# Side-chain changes in a minibinder against a hydrogenase maturation protease

The target was a bacterial hydrogenase maturation protease.

Target sequence: MRYLIGVGNYCAFDDSIGLRIVERIAEGGLEQGFRAIDLSGNTLNLLNFLEPATEHILIVDSARMGKAPGEHAFFSPAQVETRKELSGLTTHEGDLLKILEFARQMNYHLPPITFMGIEPQSVDNAMGLSEALRLRLPEYVDAAIRRCLA

Starting binder sequence: GYEEAVLAVAEIVVDQAERIFEQSGASEKIVADVVRVTRGAIAKLEAIPPSPQARSLHAALSGYLPRLEEADREKKAERRRQ

In silico complex, binder last:
Amino acid sequence: MRYLIGVGNYCAFDDSIGLRIVERIAEGGLEQGFRAIDLSGNTLNLLNFLEPATEHILIVDSARMGKAPGEHAFFSPAQVETRKELSGLTTHEGDLLKILEFARQMNYHLPPITFMGIEPQSVDNAMGLSEALRLRLPEYVDAAIRRCLA
Amino acid sequence: GYEEAVLAVAEIVVDQAERIFEQSGASEKIVADVVRVTRGAIAKLEAIPPSPQARSLHAALSGYLPRLEEADREKKAERRRQ
């Protein structure tokens, strides 16, 4: 099975982008060849997907990457670790790296994992998305699905 | 080296133990695995030379372990009721 997993917080504006992508996939009935999972802030539950039947996990989150708001990029866990040291990470990325190291220590199955980071404009204490991200939501959905299935 | 690796793993284990109490919906397997790794981390910390960091991590894990063991028992009790 392939999983497209959104992490974030619905109440933190652009930090909800991963969840909004999963929401749009579910509403559009787009789960063909993969499953879209809303993990939200329950990052420890990633461990439930680390089993031999899992072929790939794409994790979608907001990430400060030094790009213009709304730009996206894909990273391996090793590349996320490198970026952590240079520019810092969101709380979710740091948590996920720690969970993956815990999983390695516990001999969980570690499938190929890809992070999709989307540069936020704002992570205010608010519902919704900035216009910069909202207007590009169809682009993120398409890019995330293609990479999840690659 | 080895001492630094033990400390790094212990820090990761502390973080996962805290998530058990902060998050809902952790599976029986996740809780059991966190208990097992917590016990292992405590044992490894006891086997390295003492330091302020090792003592701090040991105290944190030793404090969490009874609560984690209670959570494990409760998860197992829930399964038997189903």

Every structure here was predicted, and every verdict on binding was inferred from those predictions rather than measured.

1. Methionine in place of the binder's Asp33, when introduced into the starting design, shifted predicted binding unfavorably. The aspartate, on helix 2, had formed a hydrogen bond with target Tyr108. The variant could not be placed on the target with confidence, perhaps because methionine offers no comparable partner for a tyrosine hydroxyl. The starting sequence remained the working design.

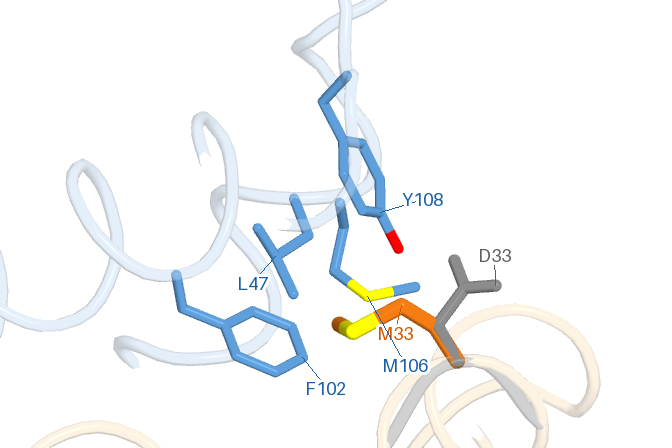
Methionine (orange) in place of binder Asp33 (gray), overlaid on the earlier pose, with target Leu47, Phe102, Met106 and Tyr108 in blue. These views use one predicted model apiece and draw its polar contacts as dashes; some don't hold up in repeat predictions, and the text doesn't count them.

2. Methionine in place of the binder's Arg19 was a large gain for predicted binding. On helix 1, the arginine had lain against target Leu44 and formed a salt bridge with target Asp95. Methionine gave up the charge pair but still touched both residues, and it also reached target Lys98 and Ile99. A flexible nonpolar chain apparently suited this partly hydrophobic site better. Elsewhere, binder Gly25 gained a backbone hydrogen bond to target Asn42, binder Ile12 took over from Val9 against target Gln105, and binder Glu22 came near the like charge of target Asp95. Met19 was carried forward.

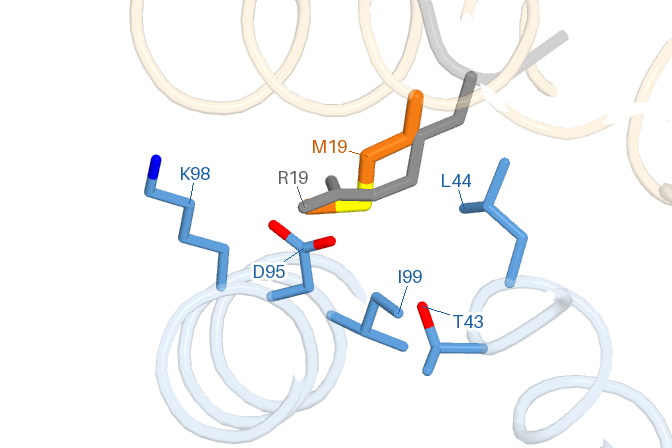
Methionine in place of binder Arg19, with target Leu44, Asp95, Lys98 and Ile99.

3. Arginine in place of the binder's Val13, together with threonine in place of Ile30, was modelled as a probable impairment, and a large one. Val13, on helix 1, had only grazed target Met106, whereas Ile30, on helix 2, had rested against target Leu44, Asn45, Leu47 and Asn48. No reliable complex emerged. Both changes added polarity where there had been hydrocarbon, and either could have been responsible. Neither was kept.

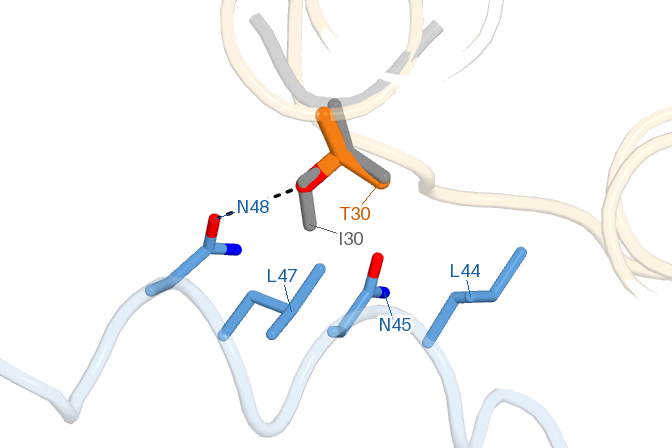
Threonine in place of binder Ile30, with target Leu44, Asn45, Leu47 and Asn48.

4. Aspartate was tried in place of the binder's Val37, and binding dropped sharply in the model. This helix 2 valine had covered target Phe102 and Met106, and the variant had no dependable position on the target. A carboxylate between those nonpolar side chains would probably have lost water without finding a polar partner. Val37 stayed.

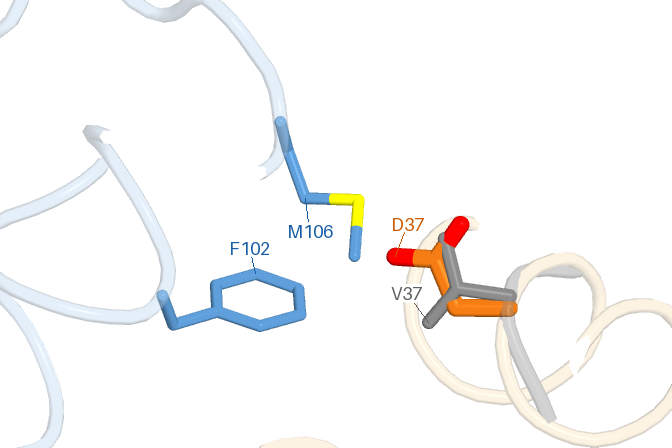
Aspartate in place of binder Val37, overlaid on the earlier pose, with target Phe102 and Met106.

5. Leucine in place of the binder's Ala26 made for an essentially unchanged binder, as predicted. From the loop following helix 1, alanine had just brushed target Asn42, Leu44 and Asn45. Leucine made fuller contact with the first two, and binder Ser24 gained a backbone hydrogen bond to target Asn42. The added contacts brought no evident advantage, and the working design kept alanine.

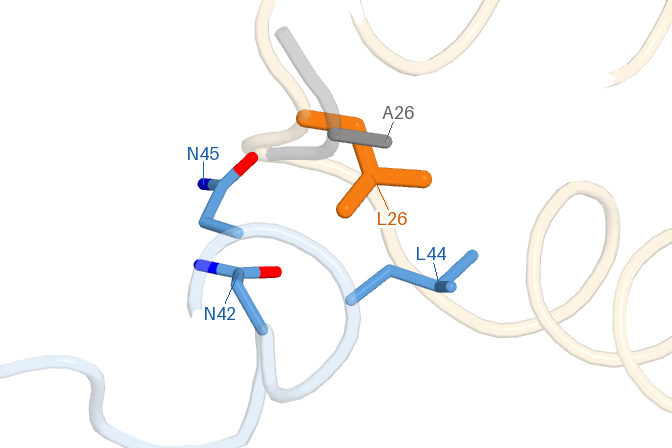
Leucine in place of binder Ala26, with target Asn42, Leu44 and Asn45.

6. Tryptophan in place of Ile30, when put into the working design, shifted predicted binding very unfavorably. Isoleucine had fitted against target Leu44, Asn45, Leu47 and Asn48, but with tryptophan the arrangement of the two proteins became uncertain. The broad, rigid indole was probably too large for the space, however hydrophobic it was. The change was dropped.

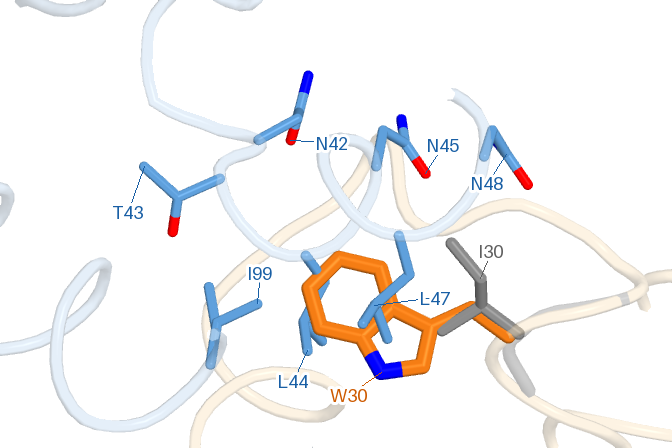
Tryptophan in place of binder Ile30, overlaid on the earlier pose, with target Leu44, Asn45, Leu47 and Asn48.

7. Isoleucine in place of the binder's Asp33 was a heavy loss for computed binding. Its side chain could not maintain the hydrogen bond to target Tyr108, and no trustworthy complex was obtained. Two differently shaped nonpolar residues had now fared poorly here, which suggested that the polar contact mattered more than added hydrophobic surface. Asp33 was retained.

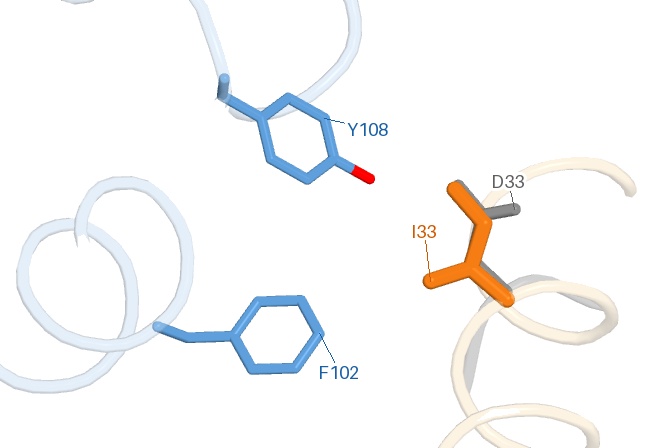
Isoleucine in place of binder Asp33, overlaid on the earlier pose, with target Phe102 and Tyr108.

8. Histidine in place of the binder's Gly25 was, by prediction, a probable impairment. The loop glycine had made backbone hydrogen bonds to target Asn42 and Asn45. Histidine preserved the second but merely leaned against target Asn42. Binder Glu22 also moved away from target Asp95, yet any relief of repulsion seemed too little to offset the lost bond. Glycine stayed.

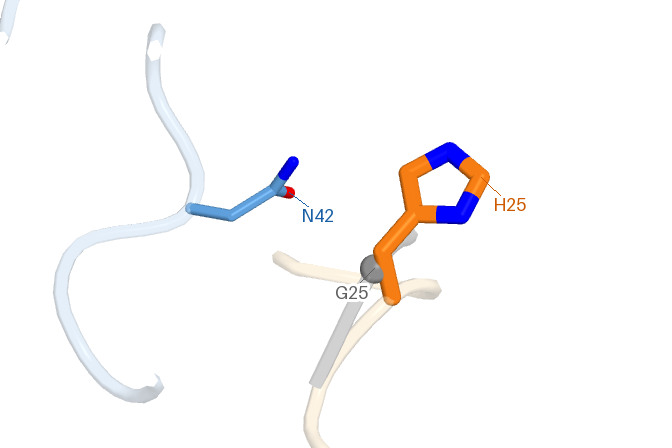
Histidine in place of binder Gly25, with target Asn42.

9. Phenylalanine was tried in place of the binder's Ile12, and modelled binding fell. From helix 1, both side chains met target Glu101, Phe102 and Gln105. The only contact lost lay some way off, between binder Ile30 and target Asn45, so the contacts did not readily explain the result. The working design kept Ile12.

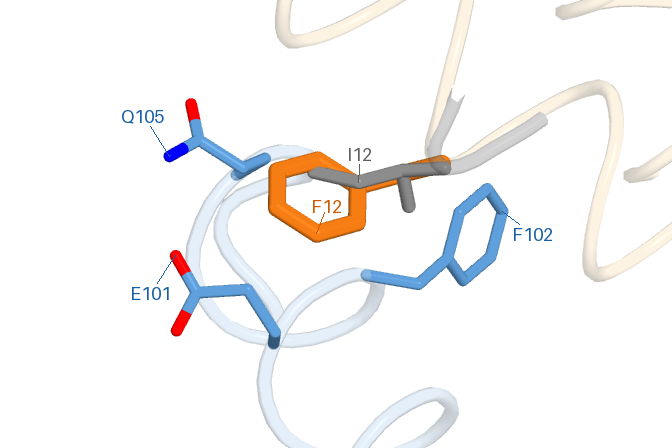
Phenylalanine in place of binder Ile12, with target Glu101, Phe102 and Gln105.

10. Leucine in place of the binder's Gln23 made for a far worse binder in the prediction. This loop glutamine had touched target Asn42 and Leu44 and formed hydrogen bonds to the backbone of target Thr43 and Leu44, with a further bond to that threonine. The leucine variant could not be positioned reliably. Although similar in size, leucine lacks the amide that presumably anchored the loop, and the change was discarded.

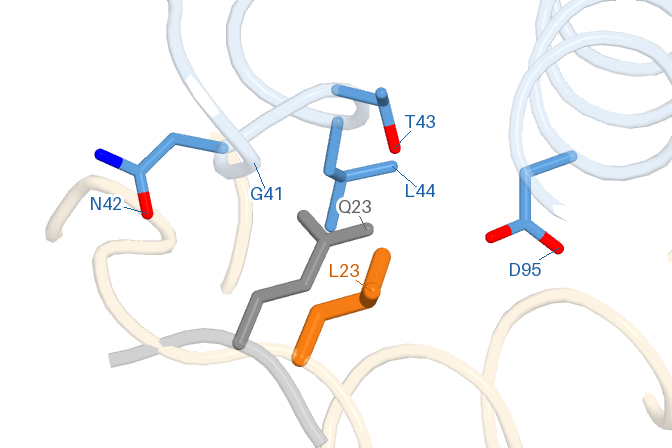
Leucine in place of binder Gln23, with target Asn42, Thr43 and Leu44.

11. Valine in place of Ile20, when introduced into the working design, shifted predicted binding favorably. Shorter by one carbon, this helix 1 residue still touched target Leu44, while binder Ile30 lost its contact with target Asn45. No new contact accounted for the gain, although the smaller side chain may have let its neighbors settle more comfortably. Val20 was carried forward.

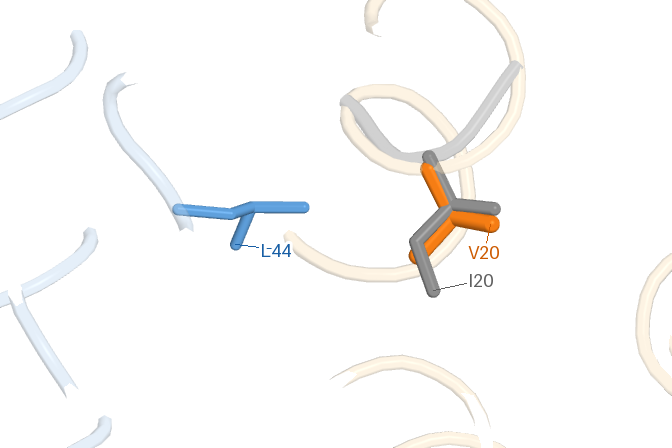
Valine in place of binder Ile20, with target Leu44.

12. Asparagine in place of the binder's Ile12, combined with leucine in place of Lys29, was a large loss for predicted binding. Ile12 had lain against target Glu101, Phe102 and Gln105, while Lys29, on helix 2, had scarcely reached target Asn48 and Tyr108. The variant gave no convincing complex. Loss of nonpolar contact at position 12 was a plausible cause, but the changes were not tested separately. Both were set aside.

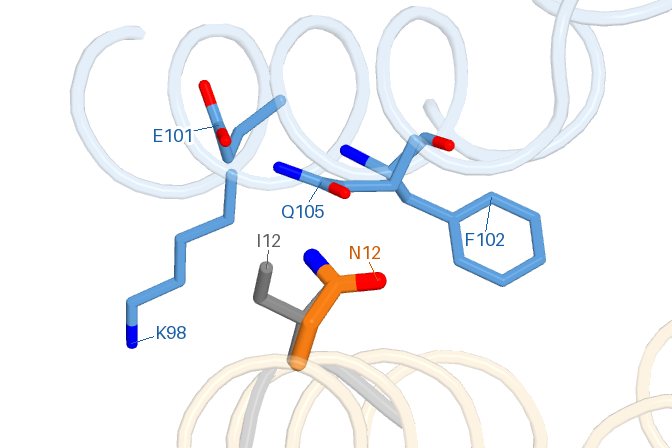
Asparagine in place of binder Ile12, overlaid on the earlier pose, with target Glu101, Phe102 and Gln105.

13. Proline in place of the binder's Gly25 was computed as a probable impairment, and a severe one. The backbone hydrogen bond to target Asn45 survived, but that to target Asn42 did not. Binder Ala26 parted from target Leu44, binder Ile12 from target Gln105, and binder Glu22 from target Asp95. Proline has no amide hydrogen and restricts the backbone; together with the histidine result, this suggested that the loop relied on a conformation most accessible to glycine. Gly25 remained.

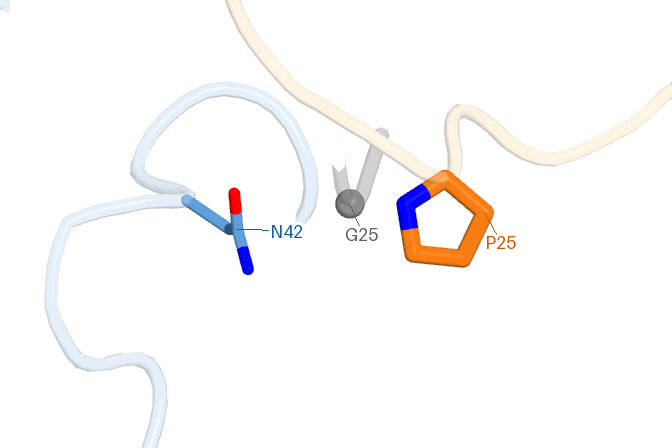
Proline in place of binder Gly25, with target Asn42.

14. Leucine was tried in place of the binder's Ala26 along with valine in place of Ile30, and binding rose in the model. Leucine kept alanine's contact with target Leu44 and added target Asn42. Valine held on to target Leu44 and Leu47 but no longer reached Asn48, and binder Val20 and Gln23 ceased to pack against target Leu44. Leucine alone had been neutral in an earlier design, so the gain may have depended on valine or on the pairing, but valine was never tested alone. Both changes entered the working design.

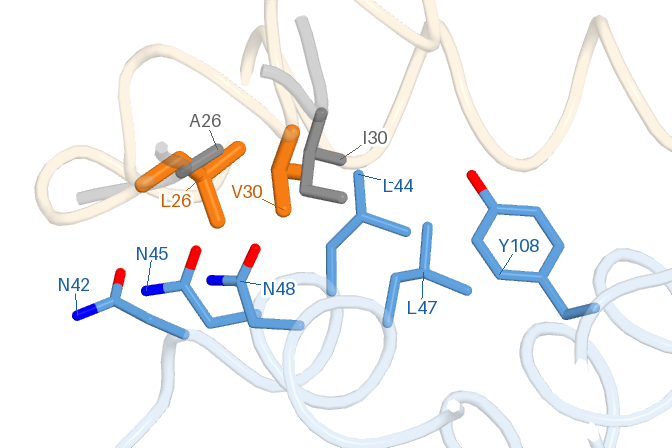
Leucine and valine in place of binder Ala26 and Ile30, with target Asn42, Leu44, Leu47 and Asn48.

15. Serine in place of the binder's Val20 made for a much poorer predicted binder. By now valine made only glancing contact with target Leu44, yet the serine variant had no well-defined placement. So slight a contact hardly explained the loss; a nonpolar residue here may instead have supported the binder's own fold. Val20 was kept.

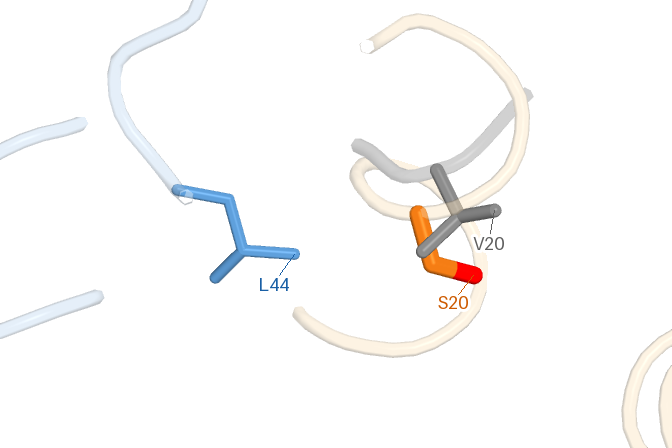
Serine in place of binder Val20, with target Leu44.

16. Histidine in place of Gln23, when put into the working design, shifted computed binding very unfavorably. Glutamine's contact with target Asn42 and its hydrogen bonds to target Thr43 and Leu44 gave way to a bond with the backbone of target Gly41. Polarity alone appeared insufficient: like leucine, the histidine ring probably could not reproduce the reach and geometry of the amide. Gln23 stayed.

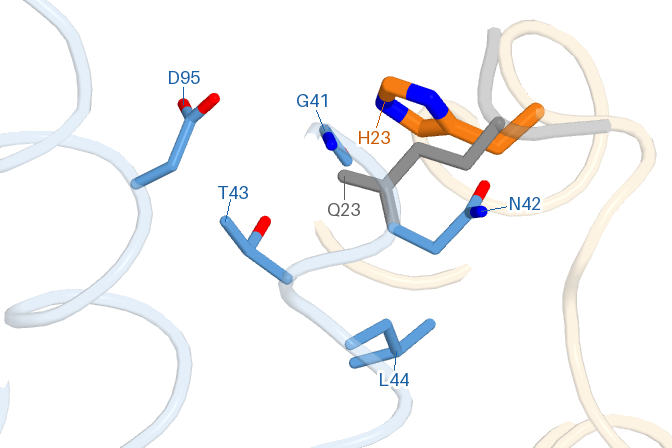
Histidine in place of binder Gln23, with target Gly41, Asn42, Thr43 and Leu44.

17. Leucine in place of the binder's Val9 was about neutral for predicted binding. Both residues, on helix 1, only skimmed target Gln105 and Met106. The position seemed to lie at the rim of the interface, where an extra carbon made little difference. The working design kept valine.

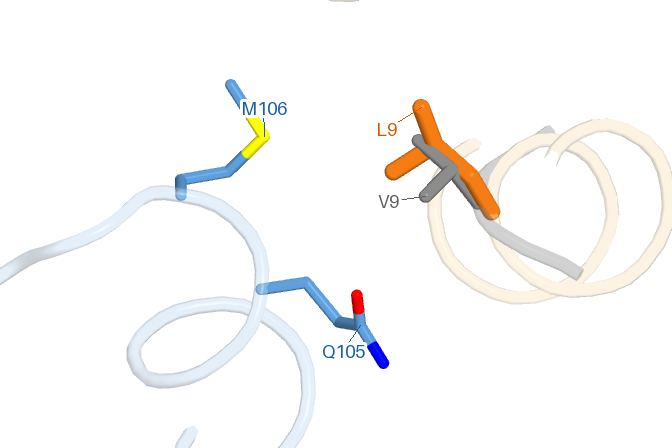
Leucine in place of binder Val9, with target Gln105 and Met106.

18. Methionine in place of the binder's Gln16 was modelled as a probable improvement. From helix 1, glutamine had rested on target Phe102. Methionine kept that contact and extended to target Lys98 and Ile99, although binder Ile12 lost its hold on target Gln105. A nonpolar chain of similar length probably matched the ring, the isoleucine and the hydrocarbon stem of the lysine better than an amide had. Met16 was adopted.

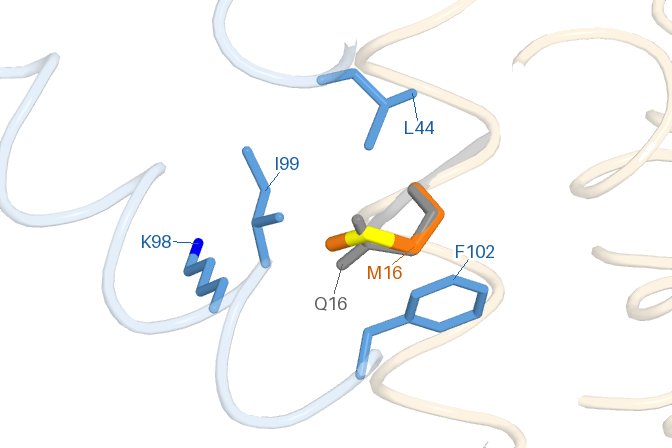
Methionine in place of binder Gln16, with target Leu44, Lys98, Ile99 and Phe102.

The best design overall differed from the start by Met16, Met19, Val20, Leu26 and Val30. It was predicted to bind far better, and its interface was modelled with confidence.

Final binder sequence: GYEEAVLAVAEIVVDMAEMVFEQSGLSEKVVADVVRVTRGAIAKLEAIPPSPQARSLHAALSGYLPRLEEADREKKAERRRQ

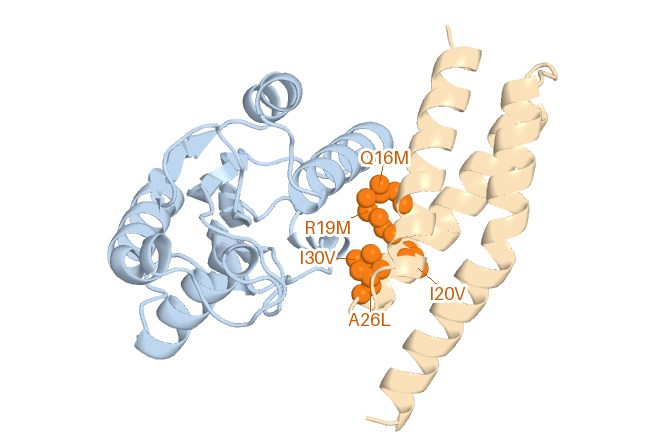
The final complex, with the target in pale blue, the binder in pale orange and the side chains that differ from the start as orange spheres.

The predictions favored moderately sized nonpolar side chains over the target's Leu44, Leu47, Ile99, Phe102 and Met106. On the binder's first helix, this meant flexible methionines at 16 and 19, even at the cost of a salt bridge, and isoleucine rather than phenylalanine at 12. Valine did better than isoleucine or serine at binder position 20, despite little final contact with the target. On the second helix, valines served at 30 and 37, the former adopted together with Leu26 in the loop.

Around this patch, the predictions favored specific polar contacts: binder Gln23 to target Thr43 and Leu44, the backbone of binder Gly25 to target Asn42 and Asn45, and binder Asp33 to target Tyr108. Binder Asp15 also paired with target Lys98, and binder Ser27 bonded to target Asn45 and Asn48, though neither was varied. The binder changes to avoid, by prediction, were a negative charge at 37, large aromatic rings at 12 or 30, a small polar residue at 20, and replacements that disturbed the hydrogen bonds at 23, 25 or 33.